# Mutating a nanobody against a WYL domain-containing protein

The target is a WYL domain-containing protein from Methylococcales.

Target sequence: MELTDYIASNRAVAEAVCQRLAHEIDKLGLSATVTYPQYEGSSFELIKDPYTGQQNLCCYWFDQHKRHRLGRLQFNSDGSFYAEYDVSQPHPTKKKWFIESVTAWGQADNMKAEAKLLPMAQ

Starting nanobody, numbered sequentially like the target: QVQLQESGGGLVQAGGSLRLSCAASGTTFRIFNMGWYRQAPGKEREFVATIYLSGSAKYADSVKGRFTISRDNAKNTVYLQMNSLKPEDTAVYYCAVQLPSSPEELYWGQGTQVTVSS

Predicted starting complex, target first:
Amino acid sequence: MELTDYIASNRAVAEAVCQRLAHEIDKLGLSATVTYPQYEGSSFELIKDPYTGQQNLCCYWFDQHKRHRLGRLQFNSDGSFYAEYDVSQPHPTKKKWFIESVTAWGQADNMKAEAKLLPMAQ
Amino acid sequence: QVQLQESGGGLVQAGGSLRLSCAASGTTFRIFNMGWYRQAPGKEREFVATIYLSGSAKYADSVKGRFTISRDNAKNTVYLQMNSLKPEDTAVYYCAVQLPSSPEELYWGQGTQVTVSS
């Protein structure tokens, strides 16, 4: 099975994941312009499941300069997924920026999500 | 780095049961998949079971129906309930975790000995 077959077969679930991530980003109430994860134009590769050896699709999102990964969507061998996406925003009470990591995981019909403030990077 | 603390190994008679635990800690709480491998003396390390973050599990054929893997996501802990143990289950059992940052790799615990006497 070729990479393009994996991209096509996972599209419906991946778009639902992107939609859920966008929803969770919007719930943060951020004032700055944010970039949303989109399945179209993502970078793709196959990652071997280290437990079973099965090839699974991984999607990556990068900033516009392609220097920093903003997030990823990894499919698992059981058809579940894990996705995370970082947004940088001004801190609500301090004069500095922070990163919120928005995650979504589970199955297409039972998806969970959360946002978490990451520790400050140097 | 993720830190893994295994427990629950020991000596048990054939037909008996043991429950292994592995607690993960570190700078991340988004452990992707958790699982167990085992290695008998002179043999290659072999897959036993994994449980995905979703809660679904996969098992090696040799343990299906006898072993049950479960996880507690709030505690980042994986459990392996081993029933109907046989002497061929004797091995060092290793906890292994797959992190979101390196999905193609496993991070290993130090192992816990399980010995099944006839």

All structures and changes in binding described here come from computation, not measurement.

## Design 1: T50W

T50W, in CDR2, is computed to be unfavorable. The original threonine packs against the target's Y51, whereas with tryptophan the complex cannot be modelled reliably. The bulky indole may be hard to accommodate among these neighbors. The starting nanobody remains the parent sequence.

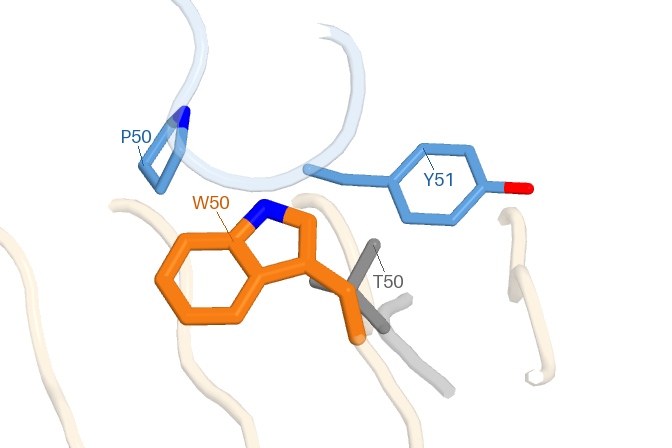
T50W beside target P50 and Y51, with the old side chain in gray, the new one in orange and target residues in blue. These views use one predicted model apiece and draw its polar contacts as dashes; the text counts only contacts that most of the models share.

## Design 2: E104G

With E104G, in CDR3, the modelled interaction is essentially unchanged. Glutamate only grazes the target's I47, K48 and P50, and glycine does the same, so the acidic side chain seems to contribute little. The mutation is not kept.

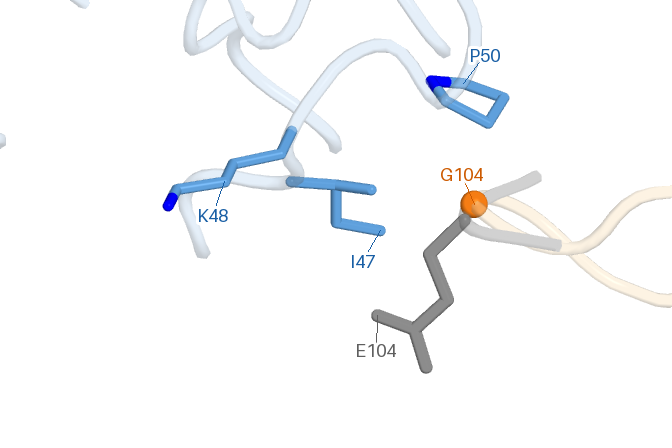
E104G next to target I47, K48 and P50.

## Design 3: F32M, N33L, L53K and P103D

Together, F32M, N33L, L53K and P103D are computed to be strongly unfavorable, and no dependable binding mode emerges. In the parent sequence, F32 in CDR1 lies against the target's Q74, N76 and Y82, while N33 is only marginally involved. L53 in CDR2 rests on target Y82 and W105, and P103 in CDR3 on target I47, R72 and Q74.

Putting charges at two nonpolar packing positions could be costly, as could losing the aromatic ring, but these effects cannot be separated. All four mutations are dropped.

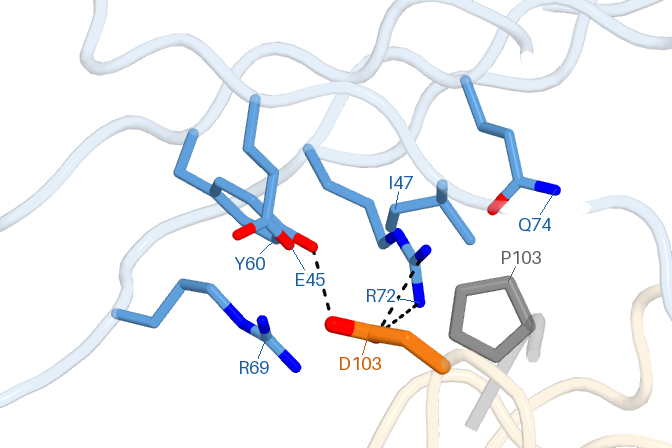
P103D among target E45, I47, Y60, R69, R72 and Q74.

## Design 4: P100L

The modelled interaction gets weaker with P100L. This CDR3 proline packs on the target's Y82 and makes a backbone hydrogen bond to target R72. The leucine variant has no trustworthy placement, so its contacts cannot explain the result. Proline restricts the backbone, and the loop may need that restraint in this sequence. The parent sequence stands.

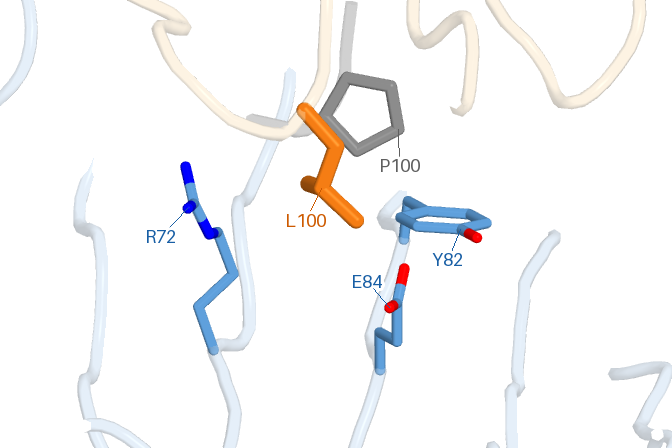
P100L near target R72, Y82 and E84.

## Design 5: T50W, K58Y, Q98E and E104G

Combining T50W, K58Y, Q98E and E104G makes the modelled interaction much stronger. In CDR2, W50 now covers the target's P50 as well as Y51, and Y58 packs on Y51, where the lysine lay against target T52 and S77. In CDR3, E98 keeps the glutamine's contact with target P50 and adds a hydrogen bond to target Q74. G104 stays peripheral.

Elsewhere, the binder's Y52 gains packing on target D49. Its G35 and Y37 lose hydrogen bonds to target Y51 and the P50 backbone, respectively, and its R30 no longer packs on target Y82.

Aromatic rings suit a protruding proline and tyrosine, and the new packing plausibly outweighs the lost bonds. No single mutation can take the credit, and since T50W alone is computed to be unfavorable, its effect appears to depend on its partners. This design becomes the parent sequence.

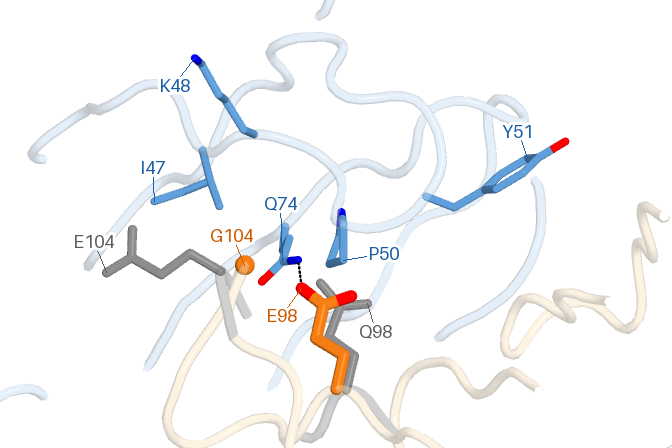
E104G and Q98E with target I47, K48, P50, Y51 and Q74.

## Design 6: F32L, S56T, L99I and G104Y

The set F32L, S56T, L99I and G104Y is computed to be very unfavorable. L32 still reaches the target's Y82 but loses the phenylalanine's contact with Q74, and the binder's E98 comes off target P50. In CDR2, T56 preserves serine's hydrogen bond to target D78 and adds packing there. I99, like the leucine, just brushes target R72.

Y104 gains packing on target I47, and the binder's R30 returns to target Y82. Added contacts evidently do not ensure a better prediction, though which mutation does the damage is unclear. None is retained.

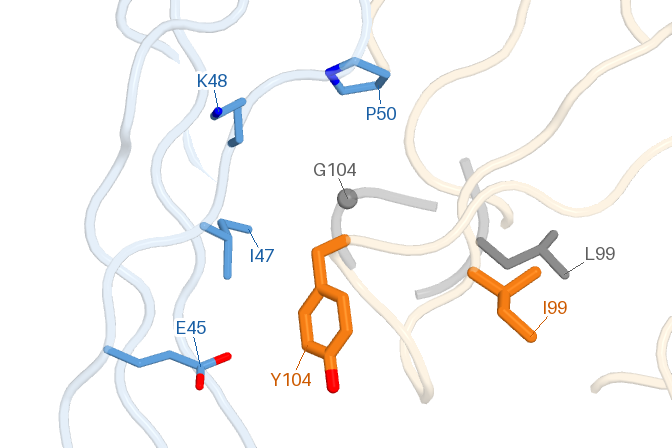
G104Y and L99I, shown with target E45, I47, K48 and P50.

## Design 7: Y52D

Y52D greatly weakens the modelled interaction and leaves the nanobody's position uncertain. This CDR2 tyrosine hydrogen-bonds to the target's D49 and packs against D49, N76 and D78. Aspartate removes the ring and would bring a negative charge close to two target carboxylates, both likely penalties. The parent sequence keeps its tyrosine.

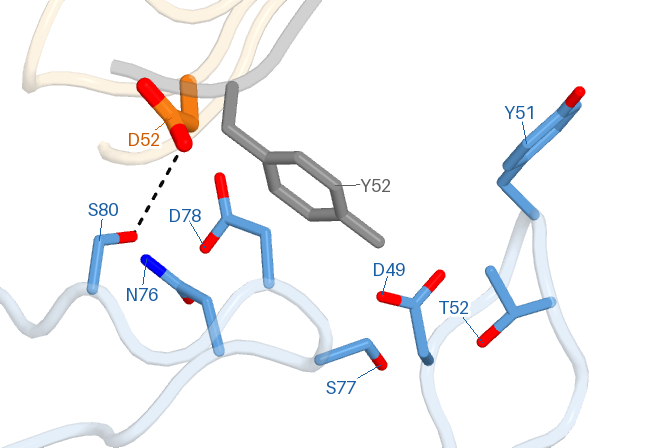
Y52D facing target D49, N76, D78 and their neighbors.

## Design 8: R30K, Y52S, L99Q and S101Y

R30K, Y52S, L99Q and S101Y are jointly computed to be highly unfavorable, with no reliable model of the complex. In the parent sequence, R30 in CDR1 packs on the target's W105 and forms a salt bridge with E114, while L99 and S101 only skim the target near R72.

Serine at binder position 52 adds no charge, but it is probably too short to replace tyrosine's packing and hydrogen bond to target D49. That fits the Y52D result, although the other mutations may contribute. The set is discarded.

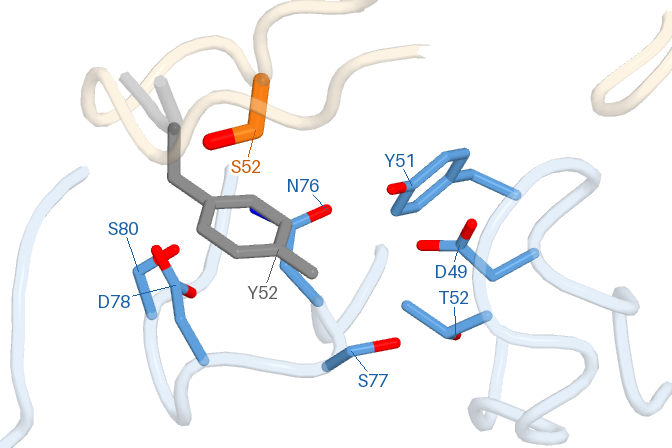
Y52S with target D49, N76, D78 and surrounding residues.

## Design 9: P100L

On the current parent sequence, P100L makes the modelled interaction much stronger. Here the proline makes its backbone hydrogen bond to the target's R72 but no longer packs on Y82. Leucine keeps the bond and reaches that ring.

CDR2 also adjusts, with S54 packing on target G106 and Y58 on target D78. The binder gives up T28's contact with target P119, R30's salt bridge to E114 and S56's hydrogen bond to D78.

The contrast with design 4 is instructive. There, proline already contacts target Y82; here, leucine seems to fill a gap that opens with the design 5 mutations. P100L joins the parent sequence.

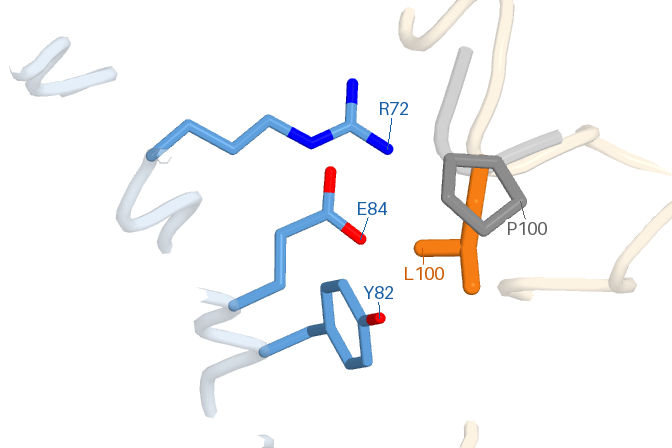
P100L alongside target R72, Y82 and E84.

## Design 10: Y58K

Reverting to lysine with Y58K is computed to be strongly unfavorable. The tyrosine packs on the target's Y51 and D78 and hydrogen-bonds to D78, while lysine retains only the Y51 contact. The binder's S54 and S56 pick up contacts with D78, and R30 regains its salt bridge to target E114, but S54 leaves target G106.

A positive charge might seem a natural partner for aspartate, yet tyrosine appears better shaped to span target Y51 and D78. Y58 stays.

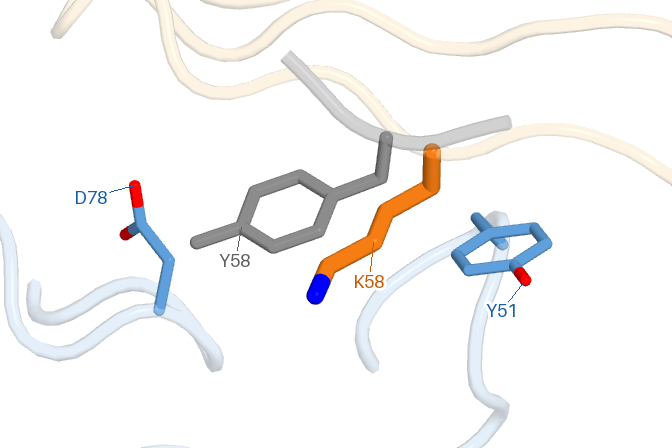
Y58K near target Y51 and D78.

## Design 11: L106H

With L106H, the modelled interaction gets far weaker, and no convincing arrangement of the two chains is found. This CDR3 leucine packs on the target's P50. A flatter, more polar histidine is presumably a poor match for the proline's hydrocarbon ring, so the parent sequence is unchanged.

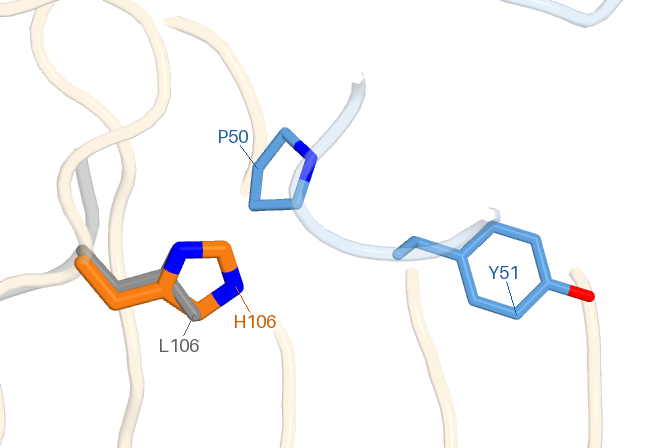
L106H laid onto the parent sequence's pose, with target P50 and Y51.

## Design 12: N33Q

N33Q is computed to be very unfavorable. In the parent sequence N33 now hydrogen-bonds to the target's N76, and glutamine does too. Elsewhere, the binder's L53 loses its packing on target W105, while S56 regains a hydrogen bond to target D78.

The extra methylene may nudge the neighboring loop, but the contacts do not fully explain so large an effect. Asparagine is retained.

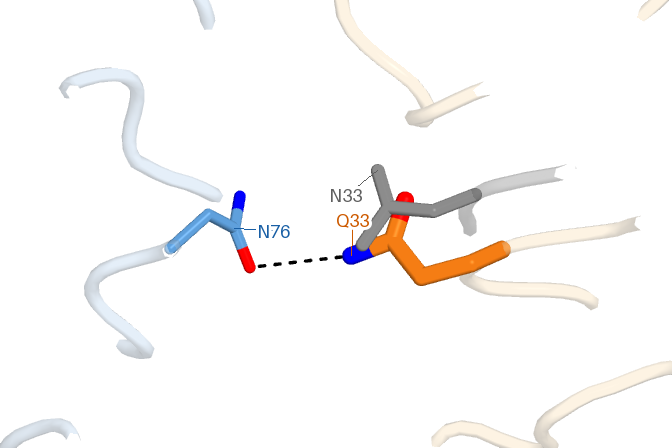
N33Q beside target N76.

## Design 13: G104D

G104D sharply weakens the modelled interaction, and the binding mode becomes uncertain. The glycine makes only glancing contact with the target's I47, K48 and P50, so there is no obvious lost interaction to blame. Charge alone is a doubtful explanation, because glutamate and glycine are computed to be about equivalent in the starting nanobody. The remodelled CDR3 may now depend on glycine's backbone freedom. G104 stays.

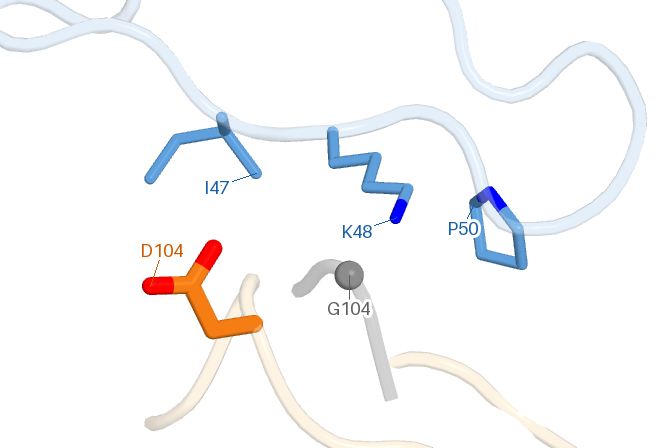
G104D close to target I47, K48 and P50.

## Design 14: F32L, Y52R, L100V and S101P

The combination of F32L, Y52R, L100V and S101P is computed to be highly unfavorable and yields no credible complex. In the parent sequence, F32 and L100 both pack on the target's Y82, and their smaller replacements may fall short. S101 hardly contacts the target, but proline would constrain CDR3.

Arginine at binder position 52 complements target D49 and D78 in charge but lacks tyrosine's ring. With the other changes present, its own effect is unknown. None is carried forward.

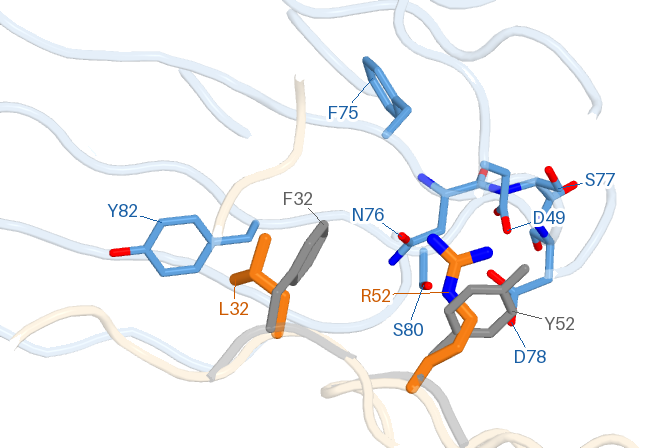
Y52R and F32L laid onto the parent sequence's pose, near target D49, N76, D78 and Y82.

## Design 15: S54Y, S101Y, P103S and L106W

The modelled interaction gets much weaker with S54Y, S101Y, P103S and L106W, and the nanobody cannot be placed with confidence. In the parent sequence, S54 sits against the target's G106, P103 against I47 and L106 against P50, with S101 at the margin near R72. Three bulky rings could crowd these sites, while serine removes proline's rigidity. The causes are entangled, and the parent sequence stands.

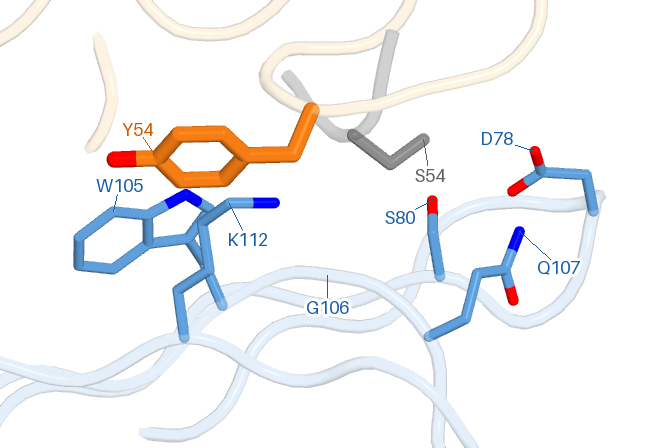
S54Y laid onto the parent sequence's pose, near target D78, S80, W105, G106 and Q107.

## Design 16: W50T

The reversion W50T is computed to be strongly unfavorable. Threonine still touches the target's Y51 but loses P50. The binder's framework Y37 re-engages both residues, and S56 again hydrogen-bonds to target D78. However, the binder's Y52 loses packing on target D49, and Y58 loses both its Y51 contact and its hydrogen bond to D78.

Tryptophan thus seems to support the neighboring tyrosines. Cooperation with Y58 could explain why it helps here but not in design 1, where that position holds lysine. W50 is kept.

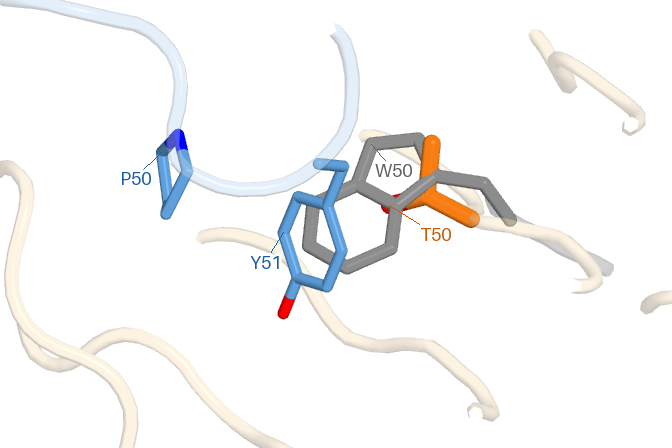
W50T against target P50 and Y51.

## What the predictions favor

The best design overall is design 9, which carries T50W, K58Y, Q98E, P100L and E104G. Its interface is modelled with confidence, and its predicted binding is much stronger than the starting nanobody's.

Final sequence: QVQLQESGGGLVQAGGSLRLSCAASGTTFRIFNMGWYRQAPGKEREFVAWIYLSGSAYYADSVKGRFTISRDNAKNTVYLQMNSLKPEDTAVYYCAVELLSSPGELYWGQGTQVTVSS

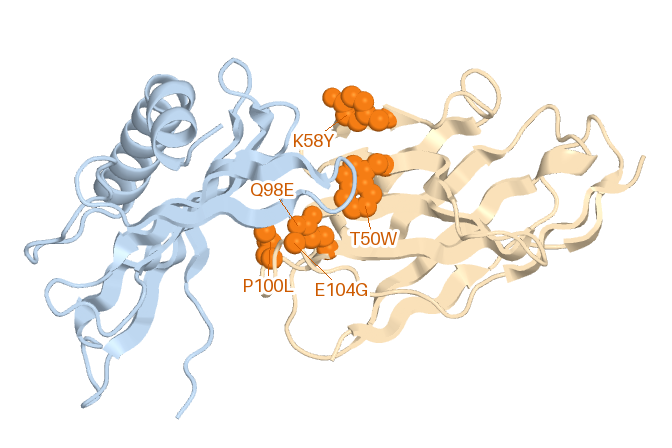
The final complex, with the target in pale blue, the nanobody in pale orange and the changed side chains as orange spheres.

Around the target's P50 and Y51, the predictions favor aromatic and nonpolar cover from the binder's F47, W50, Y58 and L106. The binder's E98 also packs here, though it is never tested alone. At target D49 and D78, they favor tyrosines at binder positions 52 and 58, which combine packing with hydrogen bonding.

On the target's strands, Y82 is met by the hydrophobic F32, L53 and L100 of the binder, with L53 also reaching target W105 and the L100 backbone bonding to target R72. Target N76 is best matched, among the residues tried, by the short amide of N33.

The predictions argue against shortening Y52, restoring lysine at 58 or threonine at 50, lengthening N33, and placing histidine at 106 or aspartate at 104. They also warn against judging a mutation in only one background, since W50 and L100 are each computed to be unfavorable alone and favorable in the improved sequence.